Swaps on a Minibinder for the Roseivivax halodurans ATPase

The target is an ATPase from Roseivivax halodurans, possibly only one domain of it: MCAEAERPDHRKSPLTATERVWPTAASVRNAVMRIEALLRNHGIGAAEAGLAALALAEVLNNVTEHAYANAPASWIRIDLALDGPSLDLTIADRGSAMPGLVLPAGSPADLDVAREDLPEGGFGWFLIRQLASDIRYVRDGGTNRLTLAFDLPALGRLDGPV
The starting binder is a minibinder of 68 residues: MRRVIYRVARERDGYVIEVVYSEEDDVYVVEVVKRRRSSGSRLYRIYFEFDDRDEALNTYRLIVRLIR

Folding the sequences together gives this model.
């Protein structure tokens, strides 16, 4: 094993965390606050942590307002992975499929949608697309899984013209 | 004493998002609140605290652009 090439980063370990969120406004608010605090405690700046939290809040609002409209409530899982400048947030729920998307019948992955193919309507998706460097949505086996990737140094570098 | 300097609200699809920039001493705050229009129920609130006024204003202006 070449120690120089594979030496662990002695400055910081990657941060990972898992949160469980009930689909209510109060539970969402608390989870967003905890995740923002984790990022700030790990040294992420106020703007970057807050903007990531805003994007997360919009996703969780979509889940609570739409995915569980006609489905039994169940826990939402949030997985956070921070490694250097890169943050991934993965949100999993067992609610209804994301509105406006059509599921292929009998597919092992019911739906797999790239960032540029996501719906454009409403406040949330425009805001999320502008903040995240990548977005992936998969619906498989009754589970929605949305991954938001952020390049934290670039969050404040978003070009003015949209 | 907290002073609200700028405020914007936008309504779409039955929701209202309000963005407020305020100052108190050397603390600069941007607050984003989303509510359901019909009931006024608050769905979320994101609170930014800065010790740098320009950073706060840049963040405020960015968010306002994102919700137009």
């Amino acid at each position: 094993m070449c120690a120089e090439a594979e030496r662990p980063d002695h400055r910081k370990s990657p941060l990972t965390a898992t949160e469980r969120v009930w689909p209510t406004a109060a539970s969402v608010r608390n989870a967003v606050m905890r995740i923002e605090a984790l990022l700030r405690n790990h040294g992420i700046g106020a703007a970057e942590a807050g903007l990531a939290a805003l994007a997360l809040a919009e996703v969780l609002n979509n889940v609570t307002e739409h995915a569980y409209a006609n489905a039994p409530a169940s826990w939402i899982r949030i997985d956070l992975a921070l490694d250097g400048p890169s943050l991934d947030l993965t949100i999993a729920d067992r609610g209804s499929a994301m509105p406006g998307l059509v599921l292929p019948a009998g597919s092992p992955a019911d739906l797999d949608v790239a960032r540029e193919d996501l719906p454009e309507g409403g406040f949330g998706w425009f805001l999320i697309r502008q903040l995240a460097s990548d977005i992936r949505y998969v619906r498989d086996g009754g589970t929605n899984r949305l991954t938001l990737a952020f390049d934290l140094p670039a969050l404040g570098r978003l070009d003015g013209p949209v | 004493m907290r002073r609200v300097i700028y405020r914007v609200a936008r309504e779409r699809d039955g929701y209202v998002i309000e963005v407020v920039y305020s100052e108190e001493d050397d603390v600069y705050v941007v607050e984003v609140v989303k509510r359901r229009r019909s009931s006024g129920s608050r769905l979320y609130r994101i609170y930014f605290e800065f010790d740098d006024r320009d950073e706060a204003l840049n963040t405020y202006r960015l968010i306002v652009r994102l919700i137009r």
Every structure and every outcome described here is computed, not measured, so whether any of these designs really binds is unknown.

Round 1 makes two swaps in the starting design, E11A and I17Y. Glu11, on the binder's first strand, comes only marginally near the target's Phe123. Ile17, on the second strand, rests against that same Phe123. What happens when the first loses its charge and the second becomes a larger side chain with a hydroxyl?

Result: Predicted binding is much stronger, and both swaps are carried forward. Tyr17 keeps its contact with Phe123 and adds a hydrogen bond to the target's Glu58, while Ala11 has no steady contact. Nearby, the binder's Asp13 gains a hydrogen bond to the backbone of Phe123, though Arg10 and Tyr15 lose their packing there. A likely reason is that tyrosine offers a polar group to an acidic residue where isoleucine could not, but the share due to E11A is unknown.

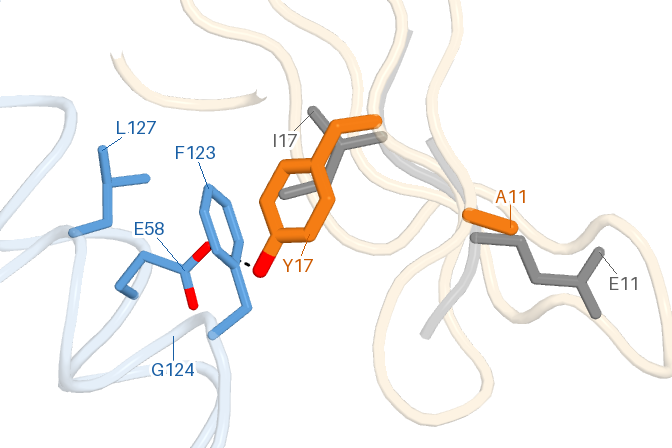
I17Y and E11A in close-up, with the old side chains in gray, the new ones in orange and the target's Glu58, Phe123, Gly124 and Leu127 in blue. In every panel, a dashed line is a polar contact in that particular model; the text counts only contacts that most of the models share.

Round 2 tries N58E on the best design so far. Asn58 sits on the binder's helix and packs against the target's Asp159. Does a negative charge suit this spot?

Result: The swap is predicted to be neutral, and the best design so far stays as it was. Glu58 of the binder has no steady contact with the target. Like charges repel, which may be why it does not stay beside Asp159; the lost contact seems to have been worth little.

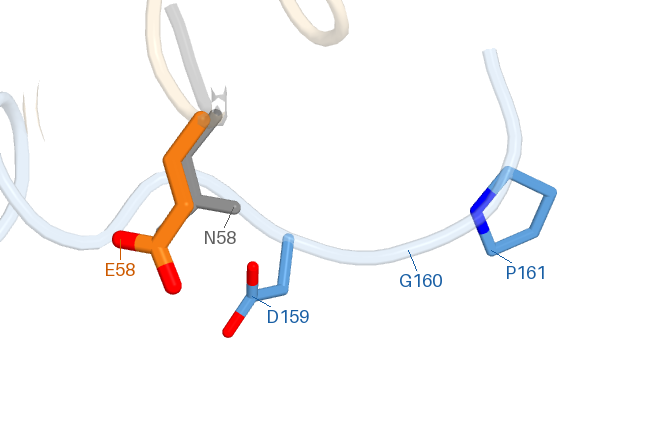
N58E in close-up, with the target's Asp159, Gly160 and Pro161.

Round 3 tries Y47M. Tyr47 lies on the binder's fourth strand, at the margin of the interface, with only a faint approach to the target's Glu36. Does it matter whether this residue is aromatic or a flexible, nonpolar chain?

Result: The swap is predicted to improve binding, and it is kept. Met47 approaches Glu36 just as faintly as tyrosine did, so the contacts do not explain the gain.

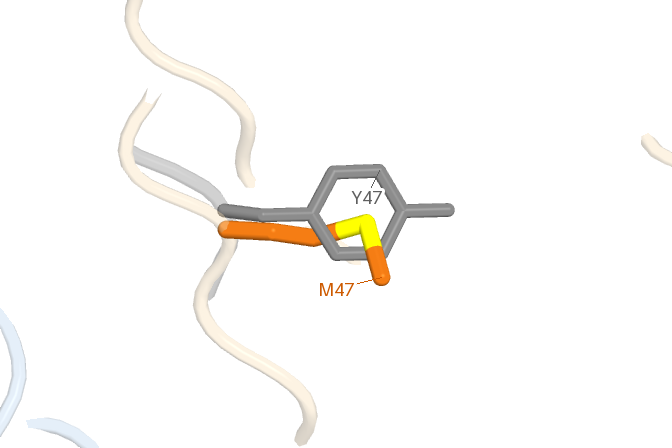
Y47M in close-up, where no target residue is close enough to be drawn.

Round 4 tries F50W. Phe50, also on the fourth strand, packs against two small target residues, Ala46 and Ala47. Can a still larger aromatic ring take its place?

Result: The design is predicted to bind much more weakly, and the swap is dropped. The model does not settle on a position for Trp50, so its contacts cannot be read. Tryptophan's extra bulk may be more than this spot can hold.

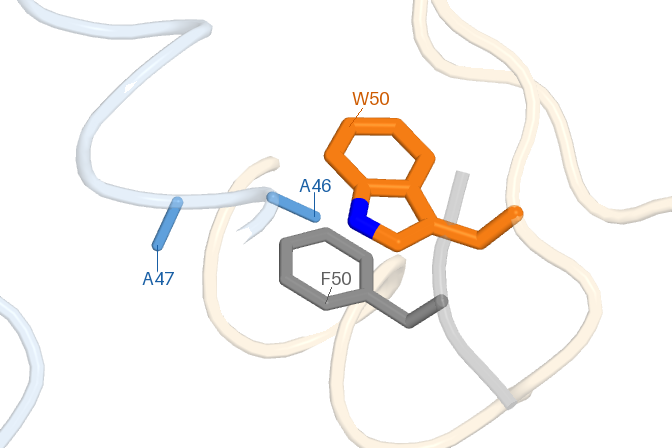
F50W in close-up, with the target's Ala46 and Ala47.

Round 5 pairs R12L with T59W. Arg12, on the first strand, packs against the target's Phe123. Thr59, on the helix, makes a hydrogen bond to the target's Asp159. What if both polar residues become nonpolar?

Result: Predicted binding is far weaker, and the best design so far is unchanged. Neither new side chain has a dependable modelled position. The pair gives up a positive charge at one site and a small hydrogen-bonding residue at the other, and nothing here says which loss matters more.

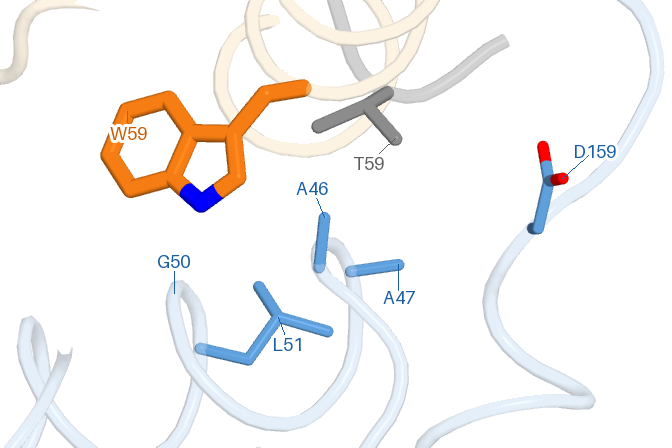
T59W in close-up, with the target's Ala46, Ala47, Gly50, Leu51 and Asp159.

Round 6 pairs L43A with Y44F, neighbors on the fourth strand. Leu43 only skirts the target's Asn61 and Glu65. Tyr44 is more deeply engaged, packing on Leu54, Ala57 and Glu58 of the target and hydrogen bonding to Glu58. How much do a shorter residue 43 and a missing hydroxyl at 44 change?

Result: The pair is predicted to be strongly deleterious, and neither swap is kept. Both new side chains are left without a reliable placement. Phenylalanine cannot make tyrosine's hydrogen bond, and alanine offers less nonpolar surface than leucine, but the two effects cannot be separated.

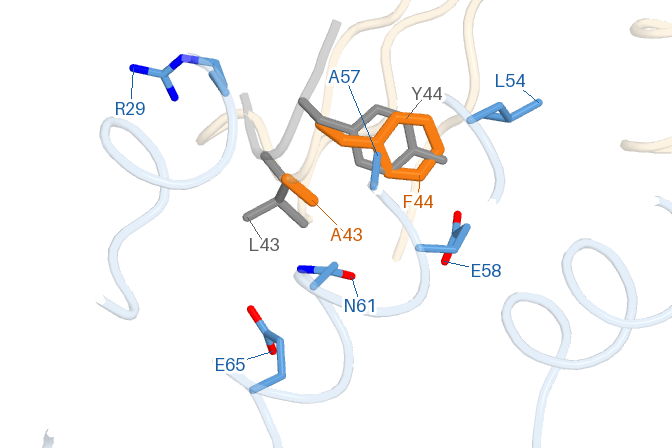
Y44F and L43A in close-up, laid onto the earlier design's pose, with the target's Arg29, Leu54, Ala57, Glu58, Asn61 and Glu65.

Round 7 returns to residue 43 alone, with L43Y. In the best design so far, Leu43 still only skirts the target's Asn61 and Glu65. Would a tyrosine reach them?

Result: It does reach them, yet the design is predicted to bind much more weakly, and leucine stays. Tyr43 packs on Asn61 and Glu65 and hydrogen bonds to Glu65. The added contacts do not pay; perhaps the larger side chain costs more than they return.

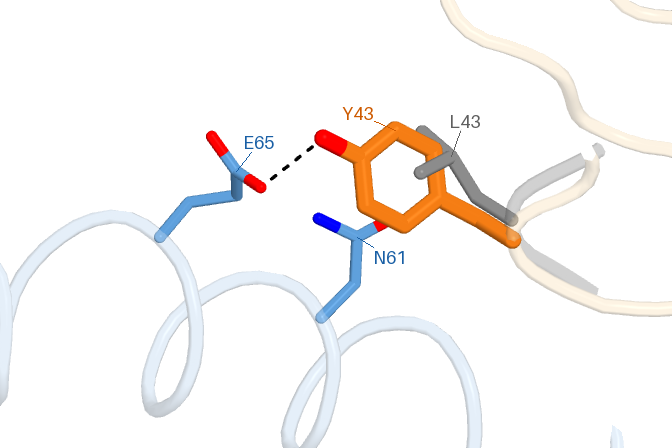
L43Y in close-up, with the target's Asn61 and Glu65.

Round 8 tries L66F. Leu66, near the end of the binder's helix, packs on the target's Leu127 and Gln130. Does an aromatic ring serve as well here?

Result: The swap is predicted to impair binding severely, and it is not kept. Phe66 touches the same two target residues. Elsewhere, the binder's Lys34 shifts its packing from Glu58 to Asn61 of the target. The contacts at residue 66 do not account for so large a drop, though the ring's greater size is a possible cause.

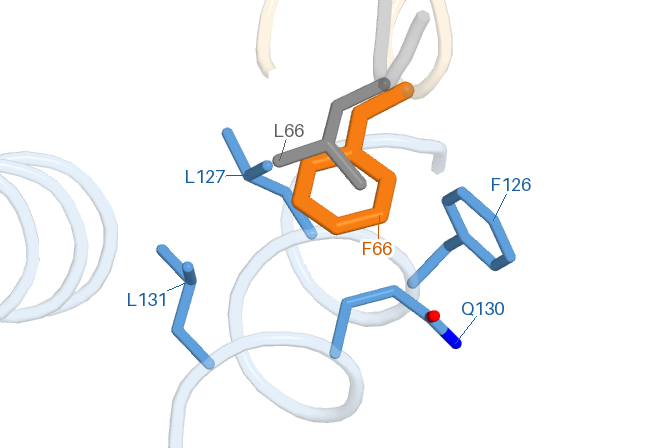
L66F in close-up, with the target's Phe126, Leu127, Gln130 and Leu131.

Round 9 tries F48M. Phe48, on the fourth strand, packs on the target's Ala47, Gly50 and Leu51. What if its rigid ring becomes a flexible chain?

Result: Predicted binding is stronger, and Met48 joins the best design so far. It packs on Gly50 alone, so the gain comes with fewer contacts, and the contact list does not explain it.

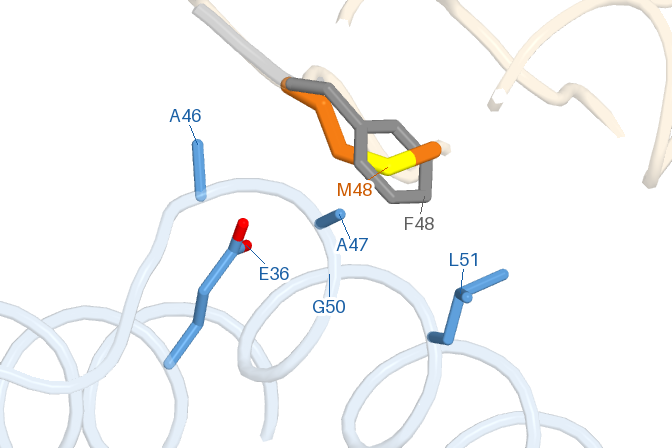
F48M in close-up, with the target's Glu36, Ala46, Ala47, Gly50 and Leu51.

Round 10 pairs Y44N with T59L. Tyr44 packs on the target's Leu54, Ala57 and Glu58, with its hydrogen bond to Glu58. Thr59 now has only a marginal approach to the target's Ala47. Can a small polar residue hold the first site while a nonpolar one fills the second?

Result: The pair is predicted to bind far more weakly, and the best design so far stands. Asn44 packs only on Ala57. Leu59 packs on Ala47 and Leu51, and its backbone hydrogen bonds to Asp159. Asparagine's smaller surface may be part of the trouble, but T59L could share the blame.

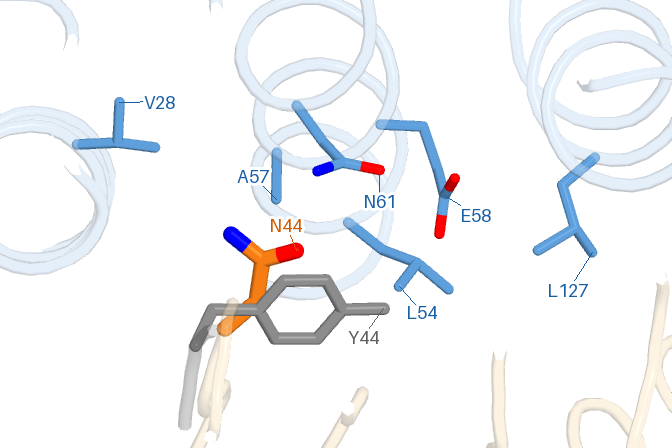
Y44N in close-up, with the target's Val28, Leu54, Ala57, Glu58, Asn61 and Leu127.

Round 11 pairs R42L with L62F. Arg42, in a loop, sits close to the target's Arg29, which carries the same charge. Leu62, on the helix, packs on the target's Leu51 and Leu158. What follows from removing the charge at one and adding a ring at the other?

Result: The pair is predicted to be beneficial, and both swaps are carried forward. Leu42 packs on Arg29, and its backbone hydrogen bonds to that residue. Phe62 keeps both leucine contacts and adds Leu131. Relief from the repulsion between two arginines is a plausible contributor, though the two swaps were not tested apart.

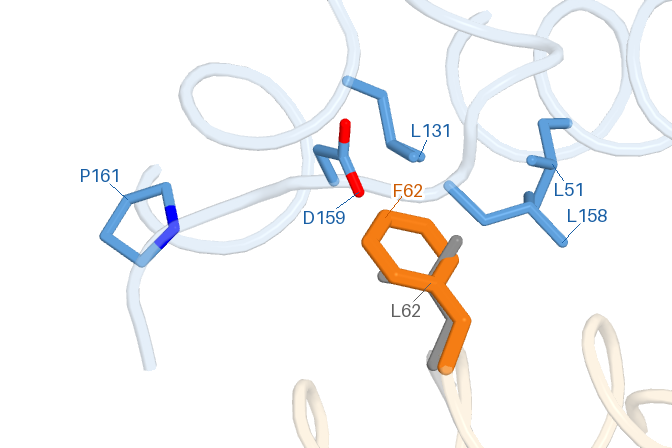
L62F in close-up, with the target's Leu51, Leu131, Leu158, Asp159 and Pro161.

Round 12 pairs R12F with E49K. Arg12 packs on the target's Phe123. Glu49, on the fourth strand, lies at the fringe near the target's Arg40 and Ala46. Does it matter if one charge disappears and another is reversed?

Result: Predicted binding is about the same, so neither swap is adopted. Phe12 still packs on Phe123, as one aromatic ring can on another, and Lys49 remains at the fringe. The binder's Asp13 loses its packing on the target's Gly122, with no visible penalty.

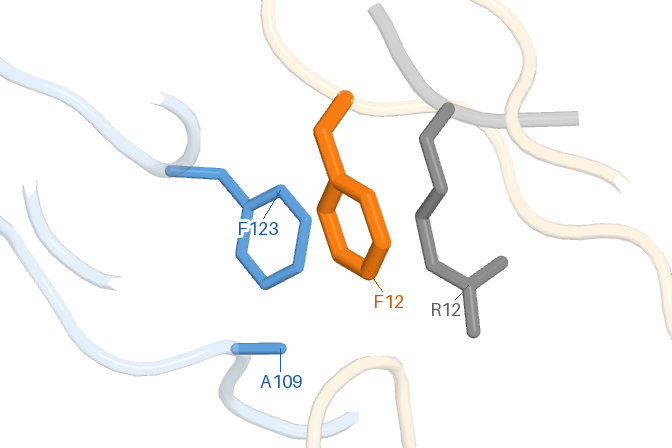
R12F in close-up, with the target's Ala109 and Phe123.

Round 13 pairs Y44L with M47R. Tyr44 has the same packing and hydrogen bond as before, and Met47 only grazes the target's Glu36. Can leucine do tyrosine's work, and does a positive charge near Glu36 help?

Result: The pair is predicted to be neutral, and the best design so far is retained. Leu44 packs on Leu54, Ala57 and Glu58 without the hydrogen bond, while Arg47 gets no closer to Glu36. Leucine's nonpolar bulk may largely make up for the missing hydroxyl, unless M47R is masking a loss.

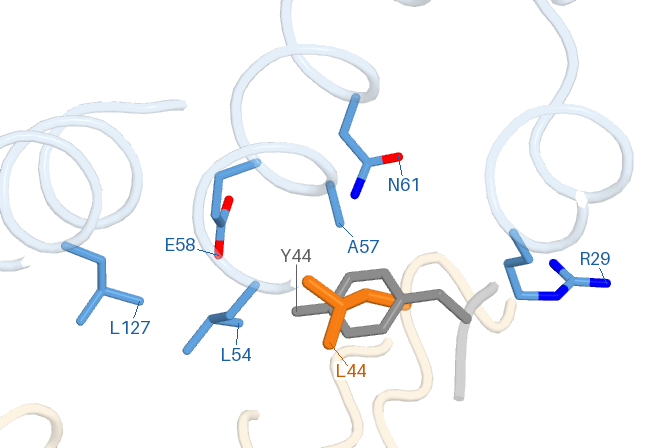
Y44L in close-up, with the target's Arg29, Leu54, Ala57, Glu58, Asn61 and Leu127.

Round 14 pairs F62M with R65K, both on the helix. Phe62 packs on the target's Leu51, Leu131 and Leu158. Arg65 makes only slight approaches to Leu158, Gly160 and Val162. Is the ring needed, and will another positive residue do at 65?

Result: There is no clear change in predicted binding, and both swaps are set aside. Met62 keeps Leu51 and Leu158 but loses Leu131, and Lys65 stays peripheral. Methionine is also nonpolar, and lysine preserves the charge, which fits the small effect.

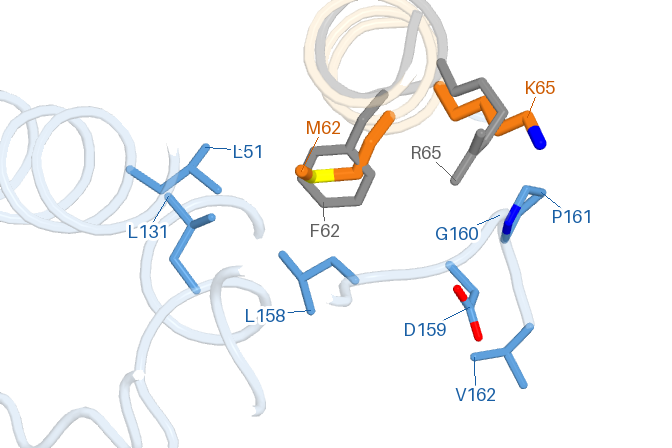
F62M and R65K in close-up, with the target's Leu51, Leu131, Leu158, Asp159, Gly160, Pro161 and Val162.

Round 15 pairs L43I with F62Y. Leu43 lies at the margin near the target's Ala25, Arg29, Asn61 and Glu65; Phe62 has the three leucine contacts just described. Do these close relatives behave like the originals?

Result: They do, as far as the prediction can tell: binding is expected to be about equal, and the best design so far does not change. Ile43 packs on Asn61, and Tyr62 holds Leu51 and Leu158 but not Leu131. Both replacements resemble the originals in size, a reasonable explanation for the small effect.

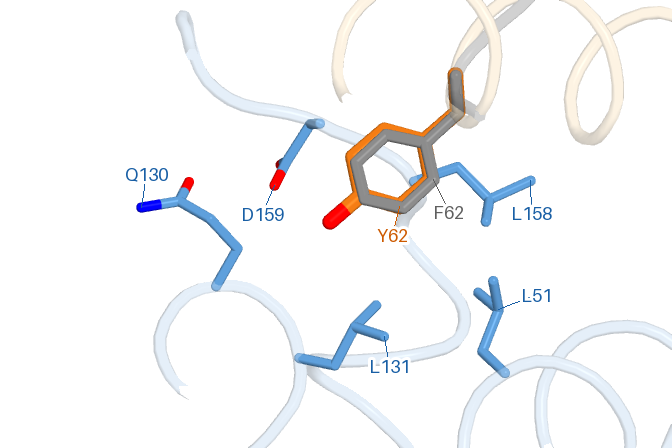
F62Y in close-up, with the target's Leu51, Gln130, Leu131, Leu158 and Asp159.

Round 16 tries R68I. Arg68 is the binder's last residue and has no steady contact with the target. Does its charge matter from there?

Result: The swap is predicted to be neutral and is not taken up. Ile68 has no steady contact either, which fits. The neighboring Ile67 gains packing on the target's Leu127, while Asp13 loses Gly122.

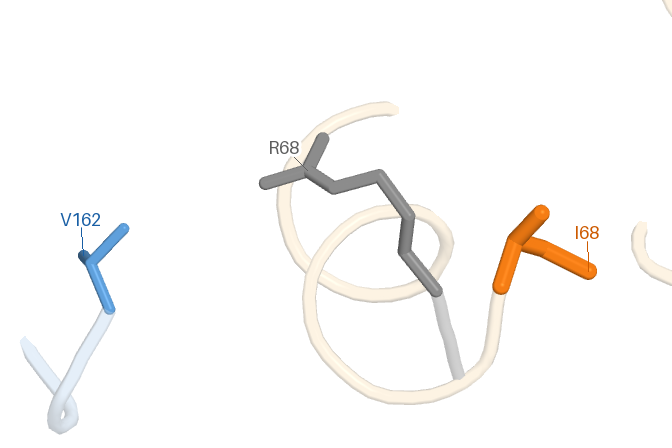
R68I in close-up, with the target's Val162.

Round 17 tries L66Q. Leu66 packs on the target's Leu127 and Gln130, one nonpolar and one polar. Will a polar side chain of similar length do?

Result: Predicted binding holds steady, and leucine remains. Gln66 packs on the same two residues, so its similar reach may be enough.

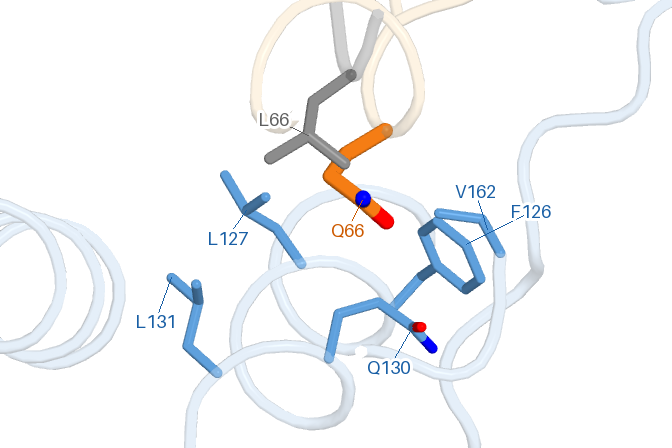
L66Q in close-up, with the target's Phe126, Leu127, Gln130, Leu131 and Val162.

Round 18 tries L66V at the same site, with the same starting contacts. What does a shorter nonpolar side chain do?

Result: This too is predicted to be neutral, and the best design so far is unchanged. Val66 still packs on Leu127 and Gln130, so the slightly smaller side chain appears to suffice.

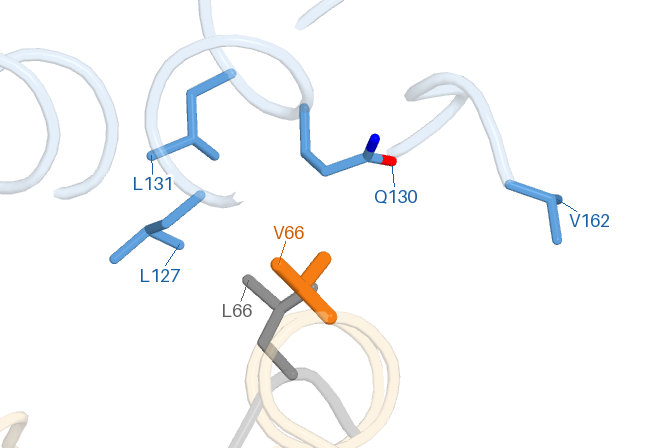
L66V in close-up, with the target's Leu127, Gln130, Leu131 and Val162.

The overall best is therefore the design reached in round 11, carrying E11A, I17Y, R42L, Y47M, F48M and L62F. It is predicted to bind much more tightly than the starting design: MRRVIYRVARARDGYVYEVVYSEEDDVYVVEVVKRRRSSGSLLYRIMMEFDDRDEALNTYRFIVRLIR

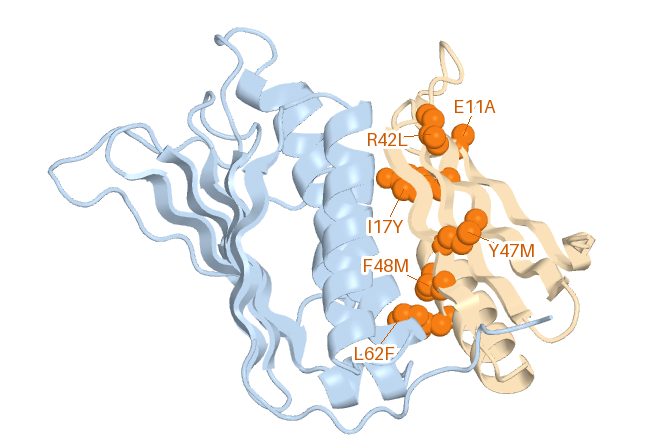
The whole final complex, with the target in pale blue, the binder in pale orange and the side chains that differ from the start as orange spheres.

What does this target want from a binder? The predictions favor polar or positive side chains facing its acidic residues. In the final model, Lys34 and Arg36 of the binder form salt bridges with the target's Glu58 and Glu65, Tyr15 hydrogen bonds to Glu65, and Tyr17 and Tyr44 hydrogen bond to Glu58. Lys34, Arg36 and Tyr15 were never varied, so their value is inferred from contacts alone. At 44, broad packing seems to count for more than the hydroxyl, since leucine was tolerated, though only alongside M47R.

Along the fourth strand, the predictions favor phenylalanine over tryptophan at 50, beside the target's small alanines, and methionine at 47 and 48. At 43, leucine is preferred to tyrosine, and isoleucine appears acceptable. On the helix, 62 wants a sizable, largely nonpolar side chain; phenylalanine, methionine and tyrosine all seem to serve. Residue 66 accepts leucine, glutamine or valine, but not phenylalanine.

Some things are best avoided: a positive charge at 42, facing the target's Arg29, and perhaps large nonpolar residues at 59, which appeared in two poor pairs but never alone. Finally, a longer contact list is no guarantee. L43Y gained contacts and was predicted to be much worse, while F48M lost some and was predicted to be better.